User: What is the target here, and where does the binder sit on it? These are the two sequences.
Target: MTSLAFRSFSISSEPEILDDVLKPDRNLAVWKRDNNSGFDAVLDNAPTDFRFTAPKSHLPDLLPSKMDAHGFVRSATRTAFEADIIGLATRYCTLLSLNELEVRLELVTTNSCRKWHSDYVRARLISTYVGQGTQWLDGSDAIRVKQGLDPIHVHSMKAGDVGIFKGKLATNTPAIHRSPPIGGSGETRLLLVLNPPEER
Starting binder: EVQLVESGGGLVQAGGSLRLSCAASGFTLSNTLTYWYRQAPGKEREWVAAITPAARTVYADSVKGRFTISRDNSKNTVYLQMNSLKPEDTAVYYCNVLRFRGRKGVDEYWGQGTQVTVSS

In silico complex, binder last:
């Protein structure tokens, strides 16, 4: 029996749990961060989302520049927010052996991506800073959904949690996930997505 | 030409130790992700340990605390130090290397394997 059917993910409050994405029999590693909140204020000036691809060494200059260009007001909260993103990007790049990455900062106000899916990447980092976090399935429920059945147990990340999700380019059993179904709540979600750079 | 050559296998009593080597030629290991895998007769191949370019290491639960993976870049070699060996560690051990080419993708290489036999 391969490890696919039962425990395909690792989860813990220790940041080192993200290293488990290196294990061939894991498709997801989740770092729970119970006290990583208070970033709602970065949305105060109705900023716009953005994405860019750059060497990780350029993030300390590029990220603040993108934040300025997209209407994020300078503050101590924004400085801490940027530092957290840079720290996550550094860990992500170290684990995936990347010198370059795509950074997406997304503002989601509607129900997008609420279907169960996986991505065409080696691995993707996702963290929701504001609003409900990403939902995921273990291996048995991923099989059920592929067969058209409802999952039995839906797992959820909380705001601040960090997940590294293996995609279709890394494994035949990619991590199945979705955005939470908000149901017209009017909520804005602020989420970070980190990807490997796209091939040209 | 790229080659991976495993060595250091053999027959050992339970409780003993062995050190496996995986020596690379034709490329450098310093920027690679290296796995050790093993395959016992009649079983599927299973991963054992990994080491990244940044020297991060992860281990399968069955070997954690007993096995240590390491890399010596000056010798272009990855090692697997196996302590407190058990009969269930009996297998052919394989070195598997992923070389990252950036946007060109990932090259994967395997060695021929080295036999480890642990007698009770």
């Amino acid at each position: 029996m391969t490890s696919l059917a039962f425990r395909s993910f690792s989860i813990s409050s220790e940041p080192e749990i993200l290293d488990d994405v290196l294990k061939p029999d894991r498709n997801l590693a989740v770092w729970k961060r119970d006290n990583n909140s208070g970033f709602d204020a970065v949305l105060d000036n109705a900023p716009t989302d953005f994405r860019f691809t750059a060497p990780k060494s350029h993030l300390p200059d590029l990220l603040p520049s993108k934040m300025d260009a997209h209407g994020f007001v300078r503050s101590a909260t924004r400085t801490a927010f940027e530092a957290d993103i840079i720290g996550l990007a550094t860990r992500y790049c170290t684990l995936l052996s990347l010198n370059e990455l795509e950074v997406r900062l997304e503002l989601v106000t509607t129900n997008s991506c609420r279907k169960w899916h996986s991505d065409y990447v080696r691995a993707r980092l996702i963290s929701t800073y504001v609003g409900q976090g990403t939902q995921w399935l273990d291996g048995s429920d991923a099989i059920r959904v592929k067969q058209g059945l409802d999952p039995i147990h839906v797992h959820s990340m909380k705001a601040g949690d960090v997940g590294i999700f293996k995609g279709k380019l890394a494994t035949n059993t990619p991590a199945i996930h979705r955005s939470p179904p908000i149901g017209g709540s009017g909520e804005t979600r602020l989420l970070l997505v980190l990807n490997p750079p796209e091939e040209r | 030409e790229v080659q991976l050559v495993e060595s250091g296998g053999g027959l050992v009593q339970a409780g003993g130790s062995l050190r496996l080597s995986c020596a690379a030629s034709g490329f450098t290991l310093s920027n690679t992700l290296t796995y050790w895998y093993r395959q016992a007769p009649g079983k599927e191949r299973e991963w054992v340990a990994a080491i990244t370019p940044a020297a991060r290491t992860v281990y399968a639960d069955s070997v954690k605390g007993r096995f240590t993976i390491s890399r010596d870049n000056s010798k272009n070699t990855v090692y697997l130090q196996m302590n407190s060996l058990k009969p269930e560690d009996t297998a052919v051990y394989y070195c598997n290397v992923l070389r990252f080419r950036g946007r060109k993708g990932v090259d994967e290489y395997w060695g021929q394997g080295t036999q480890v036999t642990v007698s009770s």

Expert: The target is a DUF1826 domain-containing protein from Erythrobacteraceae, and the binder is a nanobody, numbered here sequentially along its chain. Every structure and every binding outcome we discuss is computed, not measured in an experiment.

The site on the target mixes greasy and charged features. Helical residues D19, L22 and L95 lie near the loop residues K23, P24, D25 and S97, with R122 on a strand and E198, E199 and R200 near the chain's end. In the starting design, the binder's Y35 in CDR1 packs on P24 and hydrogen-bonds to the backbone of L22. The framework residue W47 covers K23 and P24 and hydrogen-bonds to D25. From CDR2, T52 touches L22, P53 touches S97, R56 forms a salt bridge with D19, and V58 packs on D19, L22 and K23. From CDR3, F100 lies on S97 and R122, while R103 reaches E199 and R200.

User: The starting design is the current lead, then. Would you be so kind as to tell me whether the T52K mutant binds the target more tightly or more loosely than it does?

Expert: Far more loosely, according to the predictions, so the starting design remains the lead. T52 is a small CDR2 residue packed on the target's L22. With K52 the model no longer settles on a reliable arrangement, so there are no new contacts to interpret. A likely reason is that a long, charged side chain suits a spot beside a leucine poorly.

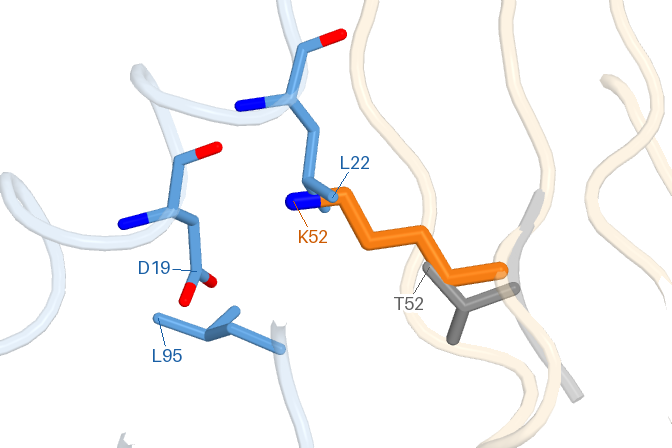
T52K in CDR2, near target residues D19, L22 and L95, with the variant laid onto the earlier design's pose; the old side chain is gray, the new one orange and the target's residues blue. Each close-up shows one of several predicted models, with close polar atoms joined by dashes; the text counts only contacts that most of the models share.

User: Next to it is P53, also in CDR2. Does P53F leave the binding affinity intact?

Expert: No, the predicted affinity drops sharply, and the lead is unchanged. P53 is compact and rests on the target's S97. The mutant gives no dependable pose, so what F53 would touch is unknown. The substitution puts a large aromatic ring where a small ring had been, and that added bulk may be the problem.

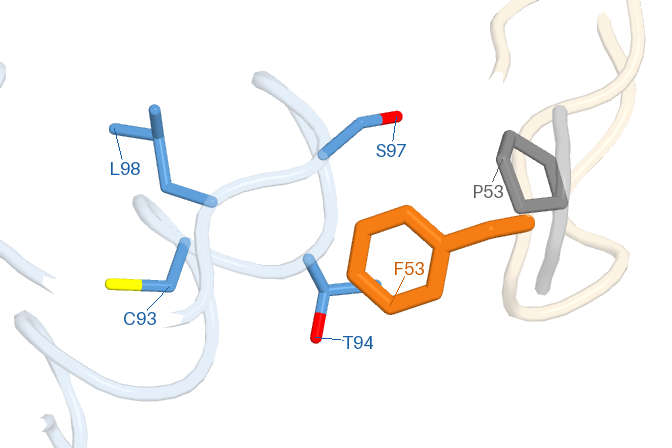
P53F in CDR2, with target residues C93, T94, S97 and L98.

User: What's the binding verdict on P53Y, which has a ring too but adds a hydroxyl?

Expert: Unfavorable: much weaker predicted binding, and the lead stays put. Here the contact can be read. P53 packs on the target's S97, whereas Y53 makes only marginal contact with it. The hydroxyl brings no visible hydrogen bond, and size again seems the simplest explanation.

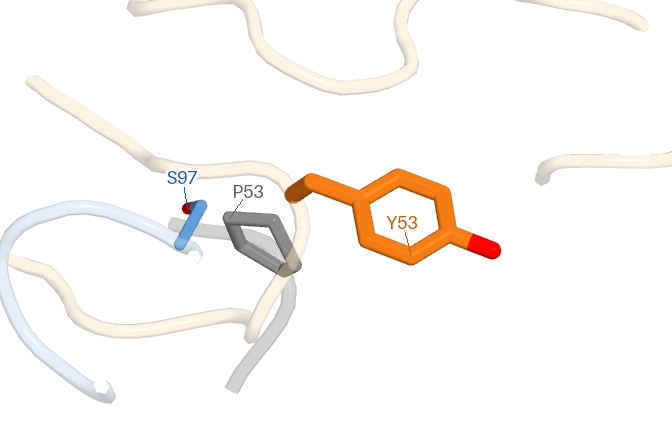
P53Y in CDR2, with target residue S97.

User: Now a double mutant. Explain what Y35K together with R103S does to the binding.

Expert: It severely impairs binding in the predictions, so neither substitution is kept. Y35 in CDR1 had packed on the target's P24 and hydrogen-bonded to the backbone of L22, while R103 in CDR3 had packed on E199 and R200. The modelled complex is too uncertain to show what K35 or S103 does instead. Because the two changes came together, the loss can't be assigned to either one.

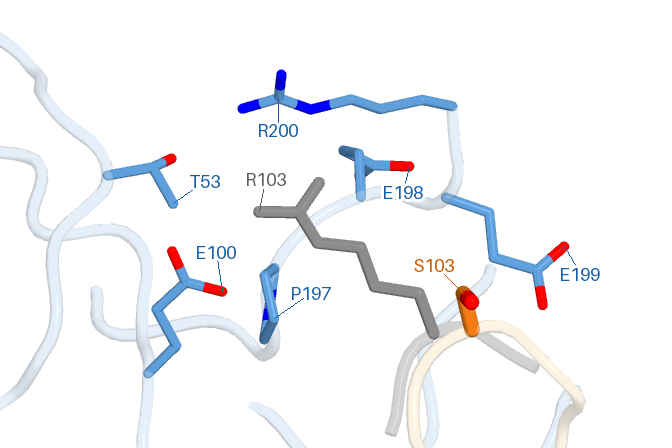
R103S in CDR3, one of the pair, laid onto the earlier design's pose near target residues T53, E100, P197, E198, E199 and R200.

User: Y35R changes that tyrosine alone. Does this mutant bind the target less well than the current lead?

Expert: Yes, far less well by prediction, and the lead still has Y35. The tyrosine's packing on the target's P24 shrinks to a slight touch with R35, and its hydrogen bond to the backbone of L22 disappears. Arginine is long and charged, and it lacks the aromatic ring that had lain against the proline, which probably accounts for much of the loss.

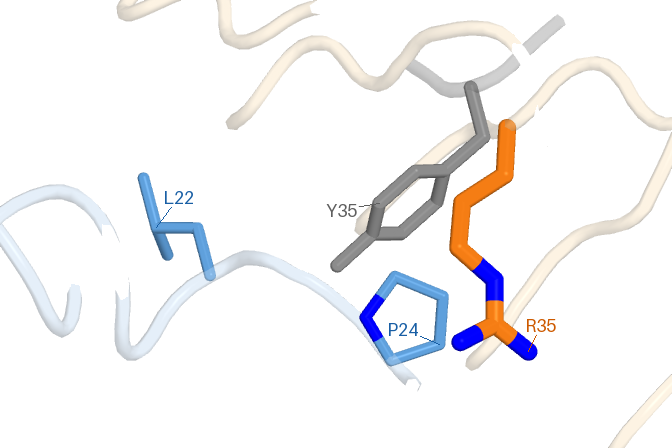
Y35R in CDR1, with target residues L22 and P24.

User: Back to position 52 in CDR2. Gain, loss or no change from T52S?

Expert: A gain, by prediction, and S52 enters the current lead. Both the old threonine and the new serine pack on the target's L22, so the listed contact is the same before and after. The substitution removes one methyl group and keeps the hydroxyl. The contacts alone don't explain why that helps.

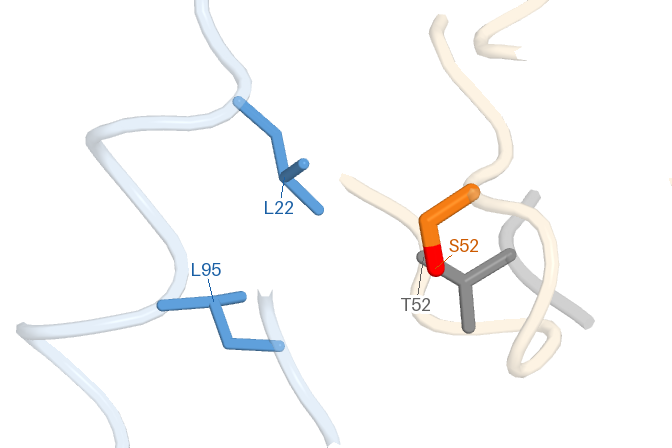
T52S in CDR2, with target residues L22 and L95.

User: With S52 in place, would you tell me whether F100L in CDR3 makes the binder hold the target more tightly or more loosely than the current lead?

Expert: More loosely, the model expects, so F100 stays. In the current lead, F100 packs on the target's R122. L100 only grazes R122 and S97. Leucine is still greasy but has no aromatic ring, so the loss may reflect the missing flat face against the arginine.

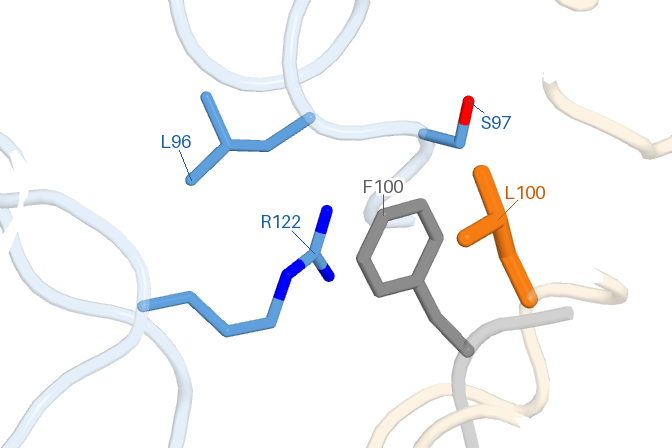
F100L in CDR3, with target residues L96, S97 and R122 and the old binder laid onto the new pose.

User: R56 in CDR2 forms a salt bridge with the target's D19. Does R56K, which keeps the positive charge, leave the affinity intact?

Expert: Yes, the predicted affinity is essentially intact, though with no improvement the lead keeps R56. The arginine's salt bridge with D19 is lost, and K56 makes only faint contact with D19, L22, T94 and L95. Meanwhile the binder's W47 gains packing and a hydrogen bond at the target's D25. That gain may offset what is lost at position 56.

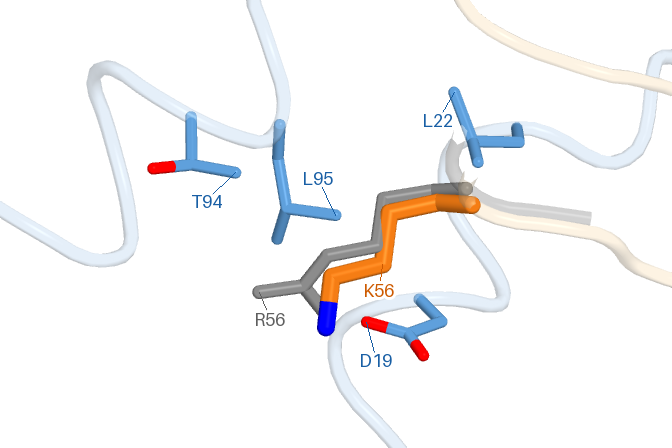
R56K in CDR2, with target residues D19, L22, T94 and L95.

User: F100 lies against R122, which is positively charged. What's the binding verdict on F100D?

Expert: Unfavorable: weaker predicted binding, and F100 is retained. D100 does what its charge suggests, packing on the target's R122 and forming a salt bridge with it. Even so, the mutant falls behind the current lead. The new ionic contact apparently doesn't make up for losing the phenylalanine's aromatic surface.

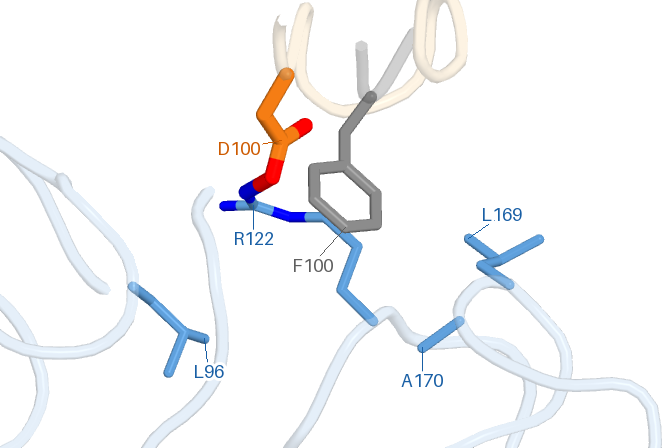
F100D in CDR3, with target residues L96, R122, L169 and A170.

User: Explain what N31D in CDR1, combined with R56T in CDR2, does to the binding.

Expert: It enhances binding in the predictions, and both substitutions join the current lead. Position 31 has no steady contact with the target before or after. At position 56, the arginine had a salt bridge with the target's D19 but also sat close to the like-charged R91. T56 gives up that salt bridge and packs on D19 and L22, and W47 again gains packing and a hydrogen bond at D25. Relief from the R91 repulsion is a plausible contributor, but the pair was changed together, so the credit can't be divided.

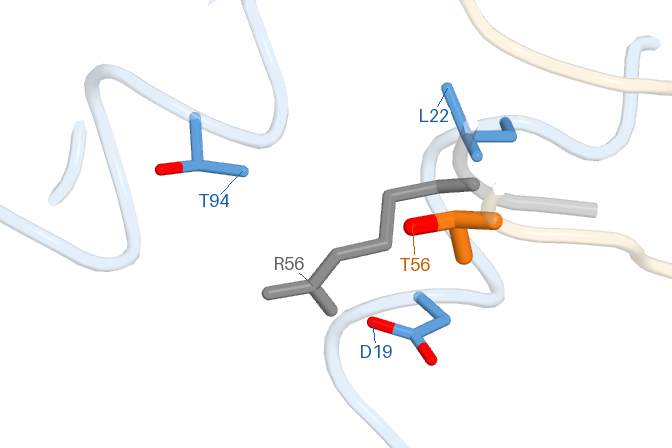
R56T in CDR2, one of the pair, with target residues D19, L22 and T94.

User: The lead now has S52, D31 and T56. Does the mutant with S52R and R103Y bind the target less well?

Expert: Yes, far less well by prediction, so S52 and R103 both stay. In the current lead, S52 packs on the target's L22, while R103 packs on E198 and E199 and hydrogen-bonds to the backbone of E198. The mutant yields no pose solid enough to show replacements for those contacts. R52 repeats the poor match of a long, charged chain with the L22 spot, but R103Y may share the blame.

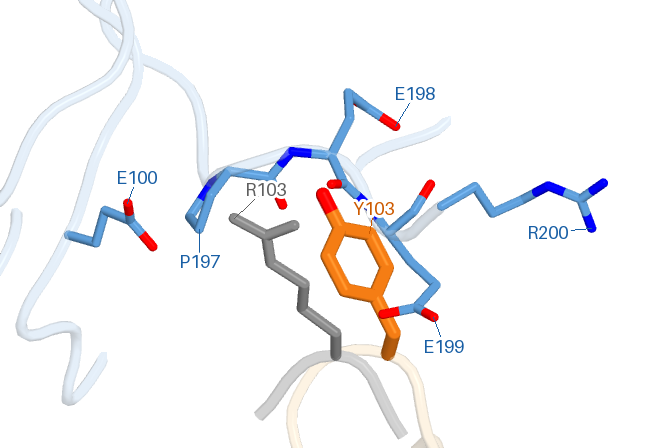
R103Y in CDR3, one of the pair, laid onto the earlier design's pose near target residues E100, P197, E198, E199 and R200.

User: Taking R103 by itself, gain, loss or no change from R103K?

Expert: No real change is predicted, and the lead keeps R103. The arginine's hydrogen bond to the backbone of E198 goes, and K103 has only light contact with the target's E198 and E199. Lysine does preserve a positive charge near those two acidic residues, which may be why the weaker contact costs so little.

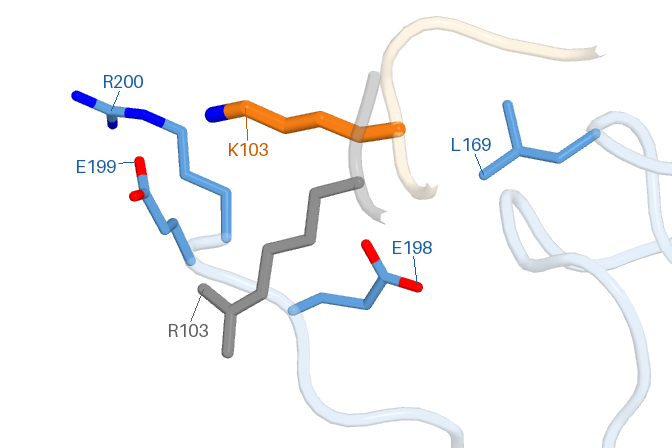
R103K in CDR3, with target residues L169, E198, E199 and R200 and the old binder laid onto the new pose.

User: Would the double mutant T56L and Y59K, both in CDR2, bind more tightly or more loosely than the current lead?

Expert: Neither; it is predicted to bind about as well, and the lead stays as it is. T56 packs on the target's D19 and L22, whereas L56 shifts to packing on L95. Position 59 has only a marginal touch on K23, with tyrosine or lysine alike. One greasy contact seems to have been traded for another, though a joint test could hide small opposing effects.

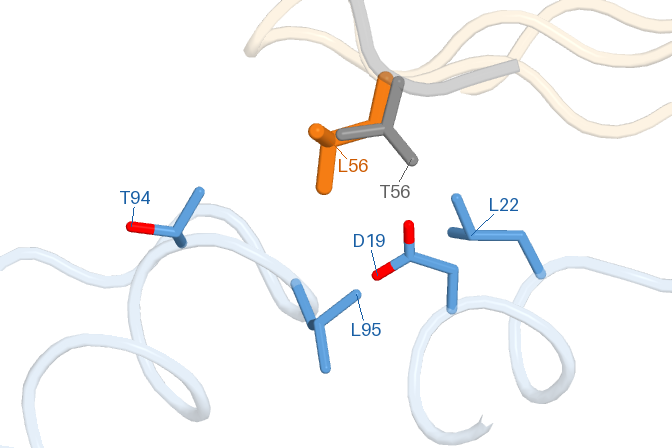
T56L in CDR2, one of the pair, with target residues D19, L22, T94 and L95.

User: Does Y35M, which puts an uncharged side chain at that CDR1 position, leave the affinity intact?

Expert: No, the predicted affinity drops sharply, so Y35 remains. M35 still packs on the target's P24, but it can't replace the tyrosine's hydrogen bond to the backbone of L22. Other contacts go as well: the binder's Y37 loses its hydrogen bond to T2, and W47 loses its packing and hydrogen bond at D25. Packing on P24 is evidently not enough, and the lost polar contacts are a reasonable explanation.

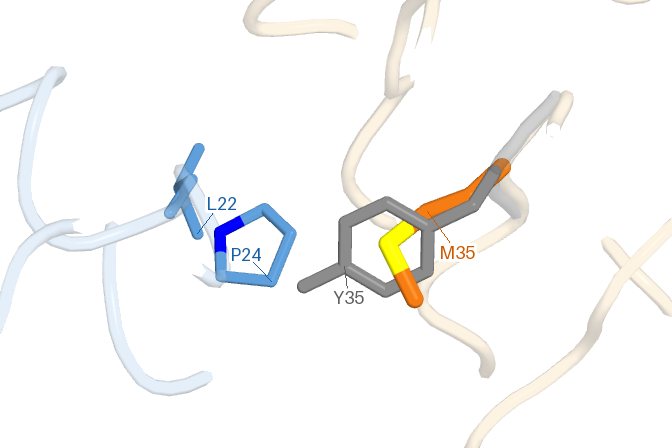
Y35M in CDR1, with target residues L22 and P24.

User: What's the binding verdict on L33F, also in CDR1?

Expert: Favorable: stronger predicted binding, and F33 enters the lead. L33 packs on the target's L22 alone. F33 keeps that contact and adds L96, S97 and R122. Y35 loses its hydrogen bond to the backbone of L22 in the process, yet the mutant still comes out ahead. The larger aromatic surface probably more than compensates.

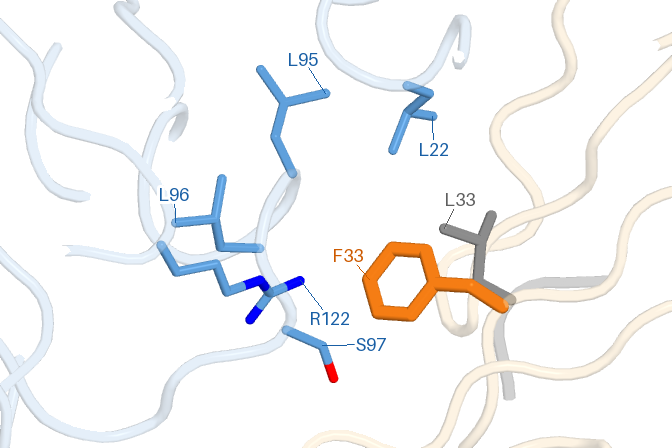
L33F in CDR1, with target residues L22, L95, L96, S97 and R122.

User: Which design is the best overall, and how does its interface look?

Expert: The L33F mutant is the best overall. It carries N31D, L33F, T52S and R56T, and it is predicted to bind far better than the starting design.
Final binder: EVQLVESGGGLVQAGGSLRLSCAASGFTLSDTFTYWYRQAPGKEREWVAAISPAATTVYADSVKGRFTISRDNSKNTVYLQMNSLKPEDTAVYYCNVLRFRGRKGVDEYWGQGTQVTVSS

Its modelled interface is confident. F33 spans the target's L22, L96, S97 and R122, Y35 packs on P24, and Y37 hydrogen-bonds to T2. W47 covers K23, P24 and D25, with a hydrogen bond to D25. S52, T56 and V58 gather around L22, P53 rests on S97, F100 on R122, and R103 holds E198.

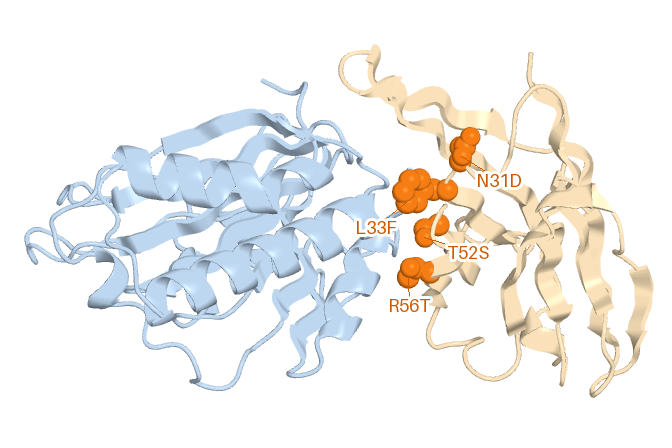
The whole final complex, with the target in pale blue, the binder in pale orange and the side chains that differ from the start as orange spheres.

User: So what does this target want from a binder?

Expert: The predictions favor aromatic side chains at three binder positions. Phenylalanine at 33 reaches across L22, L96, S97 and R122. Phenylalanine at 100 suits R122 better than leucine or aspartate, even though aspartate forms a salt bridge. Tyrosine at 35 is worth keeping, since arginine and methionine each cost a great deal. Its hydrogen bond to L22 is not indispensable, however, because the final design does without it.

In CDR2, small residues are favored where the loop meets L22 and S97: serine at 52 and proline at 53. The predictions advise against lysine at 52, and probably arginine, which was tested only alongside R103Y. They also advise against phenylalanine or tyrosine at 53.

Position 56 is more forgiving. Lysine matches arginine there, and threonine is in the best design, though it arrived with N31D. At 103, arginine or lysine fits beside the acidic E198 and E199; serine and tyrosine appeared only in failing pairs, so the case against them is weaker. W47 and V58 make broad contacts and were never varied, so keeping them is the cautious choice.